# Mutating an antibody Fv against a DUF1330 domain protein

The surface that the antibody covered on its target, a DUF1330 domain-containing protein from Alphaproteobacteria, comprised two stretches: the amino-terminal loop with the helix that follows it, and a largely helical segment near the other end of the sequence. All structures and binding effects described here were computed rather than measured, and may be mistaken.

Target sequence: MSLYPTEKQVNALKAGNSNEKVVMLNLLVFKNPEAYAEYGNRVKTILPDYSGKVLFNGAFRSVLIGDDVPKFEAVLLVEYANHNKFLEMTSSEAYLGFHHFREEGLESQ

Starting Fv: VH: EVQLLESGPGLVKPSQTLSLTCTVSGGSITDSRYLWSWIRQHPGKGLEWIGYIDGEGDANYNPSLKSRVAMSVDTSKNQFSLTLSSVTAADTAVYYCARVFFYSRAFDIWGQGTLVTVSS VL: DIQMTQSPSSLSASVGDRVTIACRASQSTGLPVNWYQQKPGKAPKLLIYANKYLESGVPSRFSGSGSGTDFTLTISSVRPEDFATYFCQQADYSTSTFGQGTKVDIK

Structure prediction before any mutation:
């Protein structure tokens, strides 16, 4: 899974209903768990300003049912009130100061 | 080190199509952290953004140019390109290609620029 | 559509002066501003991204600030190599707009 959205994905997100909640599914593979933890600590401080909340955070153990499941080590679900709130957060001054911890913490896919 | 280099004809006749190519070296045009952009600068003037394109070929354009502009990527050559149709003397400018960091939309690496003159 | 207006259009300064350049967006979008330096005959160079973060290799005498519609680039003590034209830029996920530029000349 790519660490960054595509222009097509951003445009599709912006075309959706601005009144509907969006949930971001994160399938994580770590190269530096401490760097990712720093990213998570920083994001937690700004997430409420964008009506965001963590719905689930759990470690991946194994595949029980299914074939060709992408390999990942953790699952994170984050809800936002709408797609504008997500885009506002990722373009914010604060986020742009610490986004690099995410790249340092996650394996490129 | 990533470098960008513009190429294409320096002289284009009015009503024809301007075509430019940017060659990326030291990095991959499909790196998902980045978008690729064309910017132009009219003689003695400021900067005008033309468009963004990602490694998948999806683009966004300046609304004032959208009807005449197209951008594309060629991943096998690690290049991206610009065409601007129906040119006039007002399209005479230095054309830059640039790398863009996805989230900040900042142009963090620029080519050296190439002058394109539209003249009879 | 966002218009970015810089002021002043040009200014003169002596080495060691504090220089301040303003950039105003026509409406508040919550989007950050990036700043560029361009010397004659050269491509622009990124100085500051996201209002206040220095690009790698940019001297600490450069700083940026602002929010809403009003953004500022400051050179705390101008050096001979800082005489150039400066541009602000605001972008969202769709479009990008540059200010018209501010030329900083030696006095």
């Amino acid at each position: 899974m790519s660490l960054y959205p595509t222009e097509k994905q951003v445009n599709a997100l912006k075309a959706g209903n601005s009144n509907e909640k969006v949930v971001m599914l994160n399938l994580l593979v770590f190269k530096n768990p401490e760097a990712y933890a720093e990213y998570g600590n920083r994001v937690k401080t700004i997430l409420p300003d964008y009506s965001g909340k963590v719905l689930f955070n759990g470690a991946f153990r194994s595949v029980l049912i299914g074939d060709d499941v992408p390999k990942f080590e953790a699952v994170l679900l984050v809800e936002y009130a709408n797609h504008n709130k997500f885009l506002e957060m990722t373009s914010s001054e604060a986020y742009l100061g610490f986004h690099h911890f995410r790249e340092e913490g996650l394996e490129s896919q | 080190e990533v470098q960008l280099l513009e190429s294409g004809p320096g002289l284009v006749k009015p009503s024809q199509t301007l075509s430019l190519t940017c060659t990326v070296s030291g990095g991959s045009i499909t790196d998902s952290r980045y978008l690729w952009s064309w910017i132009r600068q009219h003689p003695g003037k400021g900067l005008e953004w033309i468009g963004y394109i990602d490694g998948e070929g999806d683009a966004n354009y300046n609304p004032s140019l959208k009807s005449r502009v197209a951008m594309s990527v060629d991943t096998s050559k690690n290049q991206f390109s610009l065409t601007l149709s129906s040119v006039t003397a007002a399209d005479t400018a230095v054309y830059y290609c640039a790398r863009v960091f996805f989230y900040s939309r900042a142009f963090d690496i620029w080519g050296q620029g190439t002058l394109v003159t539209v003249s009879s | 559509d966002i218009q970015m207006t810089q002021s002043p259009s040009s200014l003169s300064a002596s080495v060691g002066d504090r220089v301040t350049i303003a950039c105003r967006a026509s409406q508040s979008t919550g989007l950050p501003v990036n700043w560029y330096q361009q010397k004659p005959g050269k491509a622009p160079k990124l100085l500051i991204y996201a209002n206040k973060y220095l690009e790698s290799g940019v001297p600490s005498r450069f700083s940026g600030s602002g929010s809403g519609t009003d953004f500022t680039l400051t050179i705390s003590s101008v050096r001979p190599e800082d005489f150039a034209t400066y541009f602000c830029q605001q972008a969202d996920y769709s479009t990008s707009t540059f200010g018209q530029g501010t030329k900083v000349d030696i006095k």

Numbering is sequential along each chain, not by an antibody scheme. Binder residues are labelled heavy or light, and unlabelled residues belong to the target. Each design was compared with the working design, the best obtained up to that point.

## 1. Heavy D58E + heavy S104G

The heavy D58E + heavy S104G variant was predicted to leave the binder far better able to bind the target. In CDR-H2, heavy D58 had rested against K8; glutamate, one methylene longer, also reached E7 and hydrogen-bonded to N11. In CDR-H3, glycine only grazed L96, where serine had made firmer contact. Nearby, heavy E56 met T6, while heavy F102 lost V10. The added reach was a plausible cause, although neither mutation was tested alone. Both entered the working design.

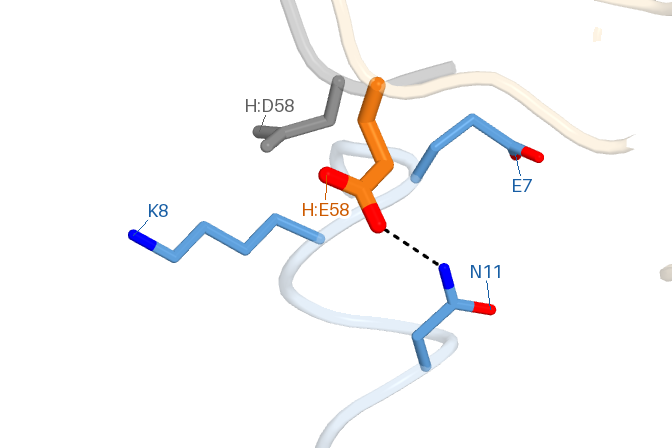
Heavy D58E beside E7, K8 and N11, with the old side chain in gray, the new in orange and target residues in blue. The close-ups each come from a single predicted structure, whose polar contacts are dashed; the description keeps to bonds found in a majority of the models.

## 2. Heavy Y103P

For heavy Y103P, predicted binding moved sharply downward. This CDR-H3 tyrosine had lain against Y4, T90 and L96, bridging both stretches of the surface. The variant could not be placed reliably on the target. Proline removes the aromatic ring and constrains the backbone, and either effect could have been responsible.

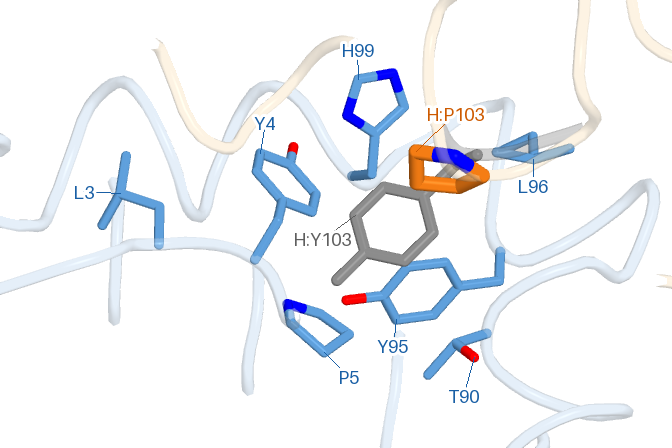
Heavy Y103P with Y4, P5, T90, Y95, L96 and H99.

## 3. Light P32F + light Y93Q

Light P32F + light Y93Q strongly disfavored complex formation in the model. Light P32, in CDR-L1, had only brushed S91, E93 and L96, whereas light Y93, in CDR-L3, had covered V10 and L87 and hydrogen-bonded to T90. No dependable binding arrangement emerged. Glutamine may have covered the nonpolar patch poorly, or phenylalanine may have crowded the interface.

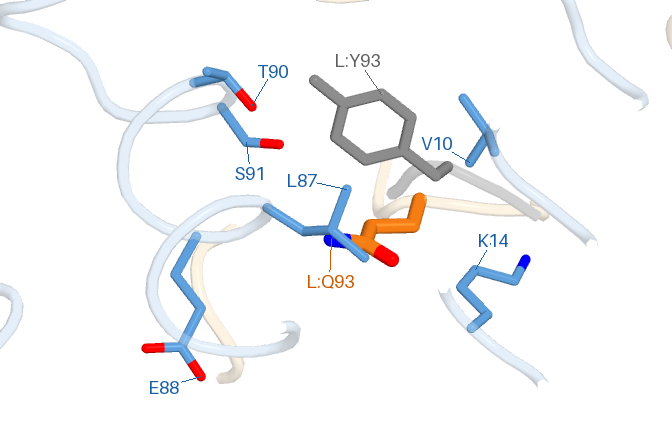
Light Y93Q, laid onto the earlier design's pose, near V10, K14, L87 and T90.

## 4. Heavy F101P

When the binder underwent heavy F101P, its complex was predicted to form more readily. The CDR-H3 phenylalanine had contacted Y4 and H99, yet proline made no persistent contact. Heavy F102 regained V10, and heavy Y103 left L96. Proline may have held the loop in a shape that suited these neighbours, though the contacts alone did not establish this. The mutation joined the working design.

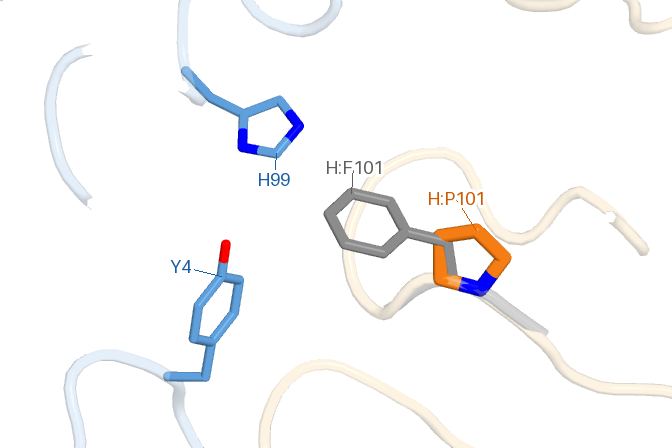
Heavy F101P beside Y4 and H99.

## 5. Heavy R33Y + light Y53K

With heavy R33Y + light Y53K applied, predicted binding was reduced. In CDR-H1, tyrosine kept the arginine's contact with Y4 and added H99, but forfeited the salt bridge to E103. In CDR-L2, light Y53 had lain along E93 and G97, hydrogen-bonding to the E93 backbone; lysine merely skimmed L96 and G97. Heavy F102 also lost Y4, and heavy Y103 exchanged T90 for L96. Either mutation might have caused the decline.

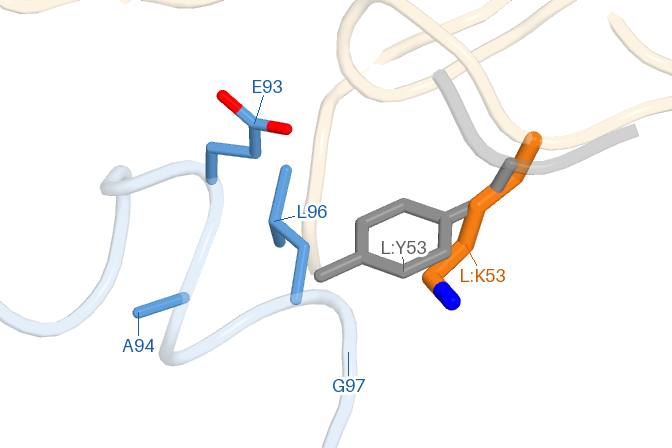
Light Y53K with E93, A94, L96 and G97.

## 6. Heavy F102D + light S94D

The heavy F102D + light S94D variant was expected to be far less able to bind. Heavy F102 had nestled against Y4, P5 and V10, and aspartate replaced this nonpolar contact with a negative charge close to E7. In CDR-L3, light S94D turned a hydrogen bond with K14 into a salt bridge. Any benefit there was probably outweighed by the lost ring and the repulsion.

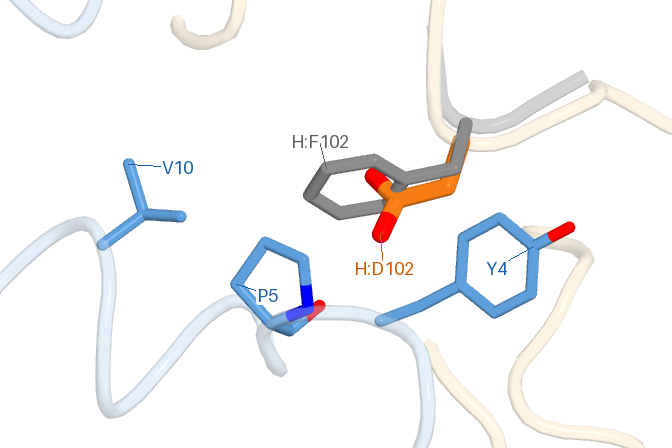
Heavy F102D with Y4, P5 and V10.

## 7. Heavy R105D

For heavy R105D, the computed direction of binding was steeply downward. The CDR-H3 arginine had formed a salt bridge with E7, and the variant had no trustworthy modelled position on the target. Reversing the charge presumably replaced attraction with repulsion at a glutamate already flanked by acidic heavy D54 and heavy E58.

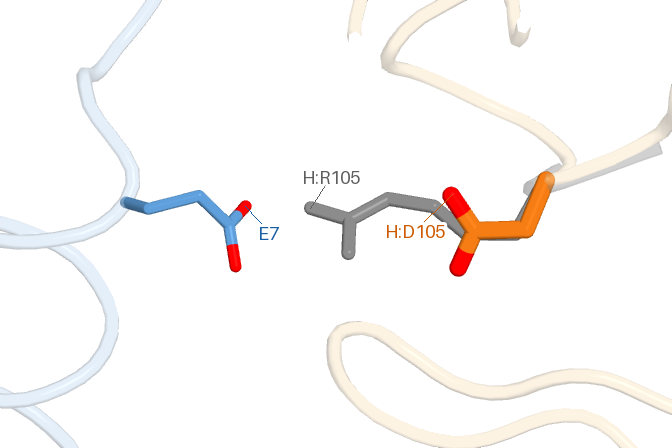
Heavy R105D beside E7.

## 8. Heavy S32T + heavy Y103D

Heavy S32T + heavy Y103D was predicted to disfavor complex formation heavily. Threonine preserved the CDR-H1 hydrogen bond to S2 and added some packing there. Heavy Y103, by now against Y4, T90, Y95 and H99, gave way to an aspartate that touched L96 and hydrogen-bonded to H99 but abandoned the others. Together with design 2, this suggested that the position needed a large ring, although threonine's share was not isolated.

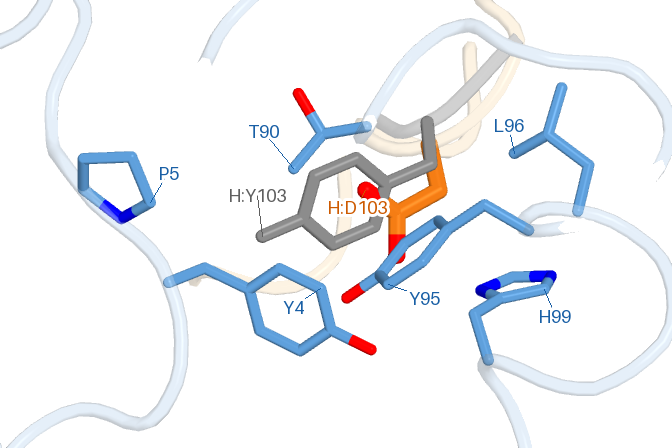
Heavy Y103D among Y4, T90, Y95, L96 and H99.

## 9. Light Y93F

When the binder underwent light Y93F, its complex was expected to form about as readily. Phenylalanine still covered V10 and L87 but lacked the hydroxyl that had bonded to T90. That bond therefore appeared dispensable, and any contribution from this position probably came from the ring. The working design kept tyrosine.

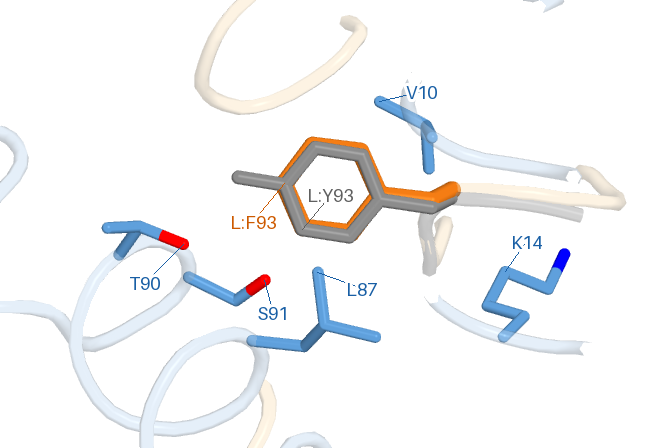
Light Y93F with V10, K14, L87, T90 and S91.

## 10. Heavy Y52L

With heavy Y52L applied, modelled binding was maintained. The CDR-H2 tyrosine had made no lasting contact, and leucine only just reached E7. Light Y93 gained a backbone hydrogen bond to K14, while heavy E56 lost T6. The position seemed peripheral, and the mutation was not retained.

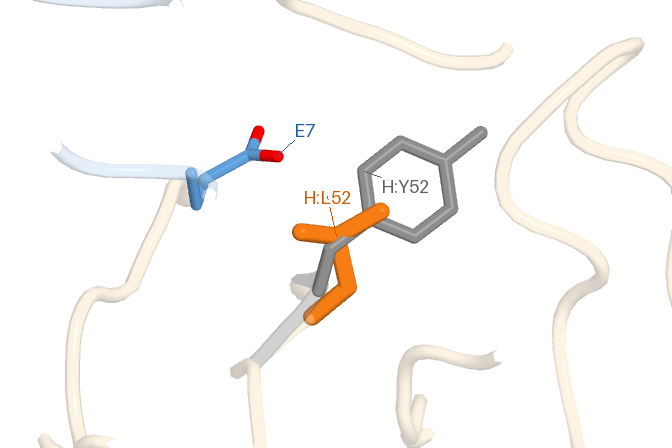
Heavy Y52L near E7.

## 11. Heavy R105G

The heavy R105G variant was computed to leave the binder much less able to bind. Glycine gave up the salt bridge to E7 and supplied nothing in its place, and light P32 lost contact with E93. Because no negative charge was introduced, repulsion was not needed to explain the losses at this position. The arginine itself apparently mattered, although glycine may also have loosened the loop.

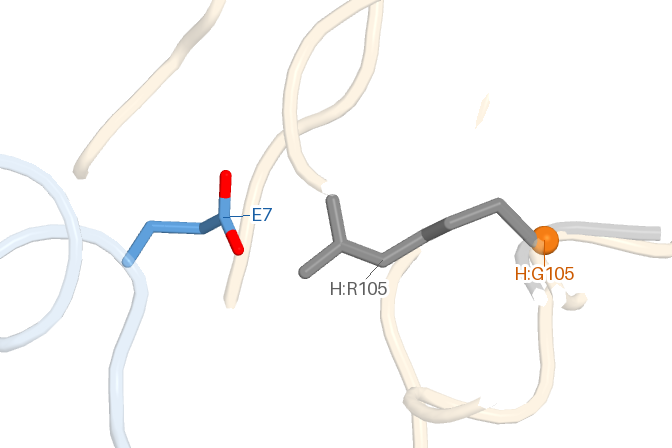
Heavy R105G beside E7.

## 12. Heavy S32R + heavy R33Y

For heavy S32R + heavy R33Y, predicted binding moved downward. Heavy R32 traded the hydrogen bond with S2 for one to the Y4 backbone and lay along S2 and T6. Heavy Y33 again contacted Y4 and H99 without pairing with E103. The missing salt bridge, shared with design 5, was a reasonable suspect, but heavy R33Y was never examined alone.

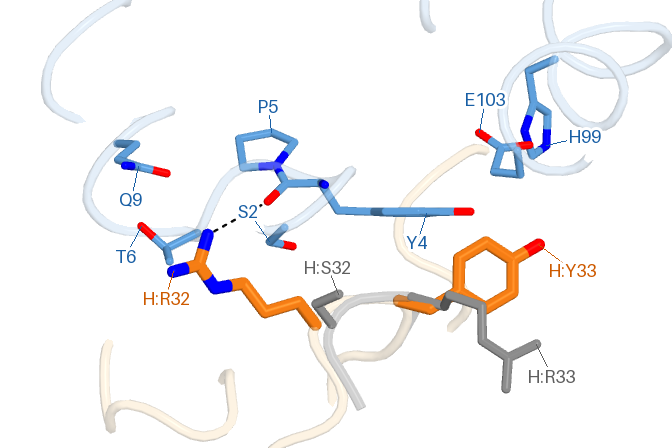
Heavy S32R + heavy R33Y with S2, Y4, T6, H99 and E103.

## 13. Heavy Y103P + light Y53L

Heavy Y103P + light Y53L greatly disfavored complex formation in the prediction. The mutations removed one tyrosine from Y4, T90, Y95 and H99 and another from E93 and G97, and the resulting pose was too uncertain to interpret. Since heavy Y103P alone had been very damaging in design 2, little could be inferred about the leucine.

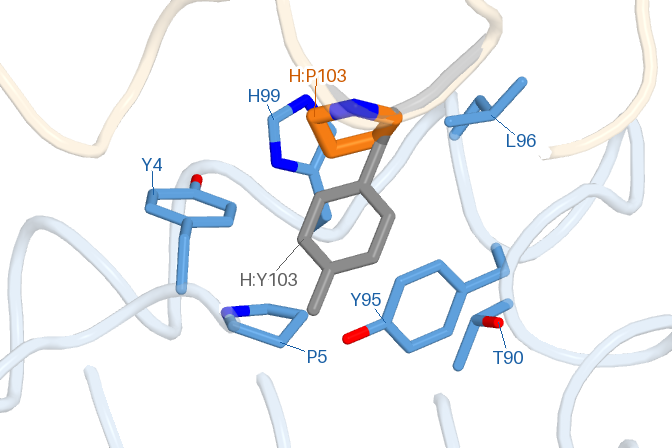
Heavy Y103P with Y4, T90, Y95 and H99.

## 14. Heavy S32F + light S94G

When the binder underwent heavy S32F + light S94G, its complex was predicted to form far less readily. Phenylalanine leaned on S2 and T6 but could not hydrogen-bond to S2, and glycine gave up the bond to K14. Light Y93 also lost its bond to T90. New contacts from light L31 to S91 and light P32 to L96 apparently did not compensate for the loss of polar partners.

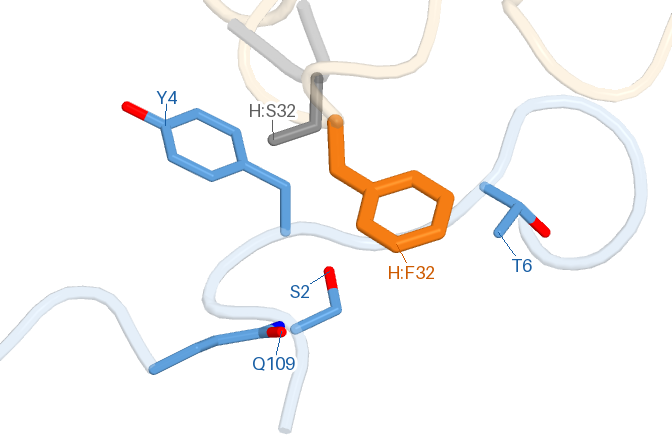
Heavy S32F with S2, Y4, T6 and Q109.

## 15. Light Y49T

With light Y49T applied, predicted binding was essentially unchanged. This framework tyrosine had scarcely reached L96, and the shorter threonine made no regular contact. So marginal an interaction presumably contributed little, and the working design stayed as it was.

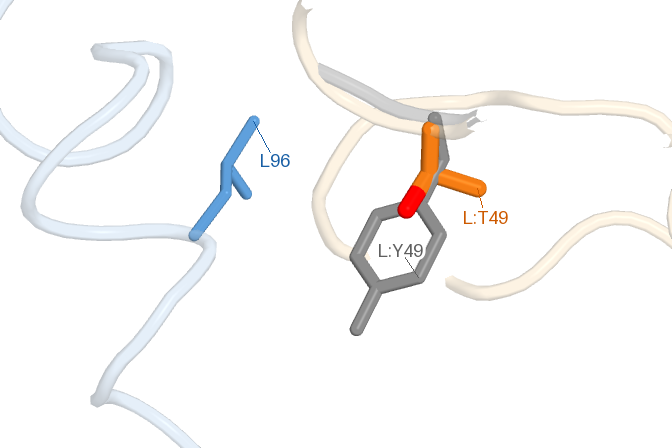
Light Y49T near L96.

## 16. Heavy S32F + heavy D54H

The heavy S32F + heavy D54H variant was expected to leave the binder far less able to bind. Phenylalanine again lost the hydrogen bond to S2, this time resting on S2 and Y4. In CDR-H2, heavy D54 had fitted against E7 and hydrogen-bonded to its backbone, whereas histidine only brushed P5, T6 and E7. Both sites may have preferred a compact polar side chain, but their effects were not separated.

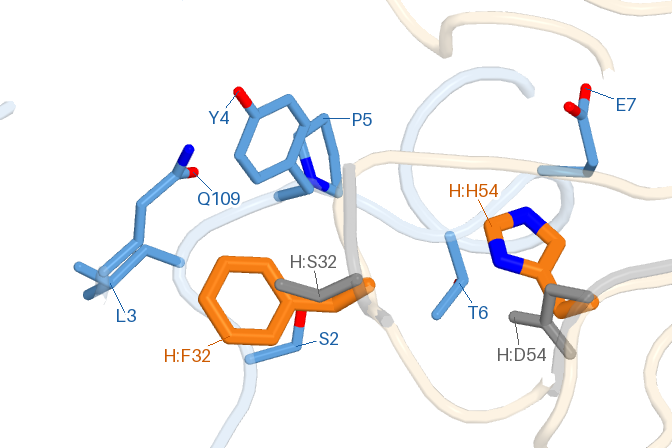
Heavy S32F + heavy D54H near S2, Y4, P5, T6 and E7, with the old binder laid onto the new pose.

## What the predictions favored

The best overall was design 4, carrying heavy D58E + heavy S104G + heavy F101P. It was predicted to bind far better than the starting Fv, with moderate confidence in the modelled interface.

Final Fv: VH: EVQLLESGPGLVKPSQTLSLTCTVSGGSITDSRYLWSWIRQHPGKGLEWIGYIDGEGEANYNPSLKSRVAMSVDTSKNQFSLTLSSVTAADTAVYYCARVPFYGRAFDIWGQGTLVTVSS VL: DIQMTQSPSSLSASVGDRVTIACRASQSTGLPVNWYQQKPGKAPKLLIYANKYLESGVPSRFSGSGSGTDFTLTISSVRPEDFATYFCQQADYSTSTFGQGTKVDIK

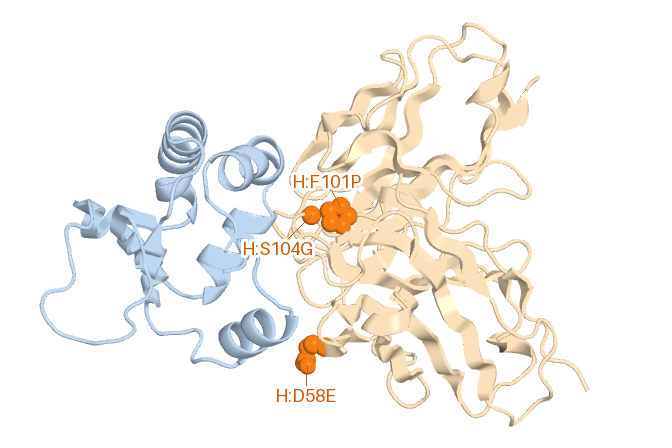
The final complex, with the target in pale blue, the binder in pale orange and side chains differing from the start as orange spheres.

The predictions favored a CDR-H3 with a large aromatic side chain at heavy 103, spanning Y4, T90, Y95 and H99, and arginine at heavy 105, paired with E7. Proline was preferred to phenylalanine at heavy 101. Either tyrosine or phenylalanine served at light 93, over V10 and L87, while heavy 52 and light 49 tolerated the smaller residues tried.

Evidence from paired mutations was less direct. It pointed to phenylalanine at heavy 102 against Y4, P5 and V10, glutamate at heavy 58 reaching N11 alongside glycine at heavy 104, arginine at heavy 33 for E103, and tyrosine at light 53 along E93. Small hydrogen-bonding residues appeared to suit heavy 32, heavy 54 and light 94, facing S2, the E7 backbone and K14 respectively. The changes to avoid, on these predictions, were replacing the rings at heavy 102 or 103 with aspartate, putting proline at heavy 103, removing the positive partner of E7, and exchanging small polar side chains for bulky rings along the target's amino-terminal stretch.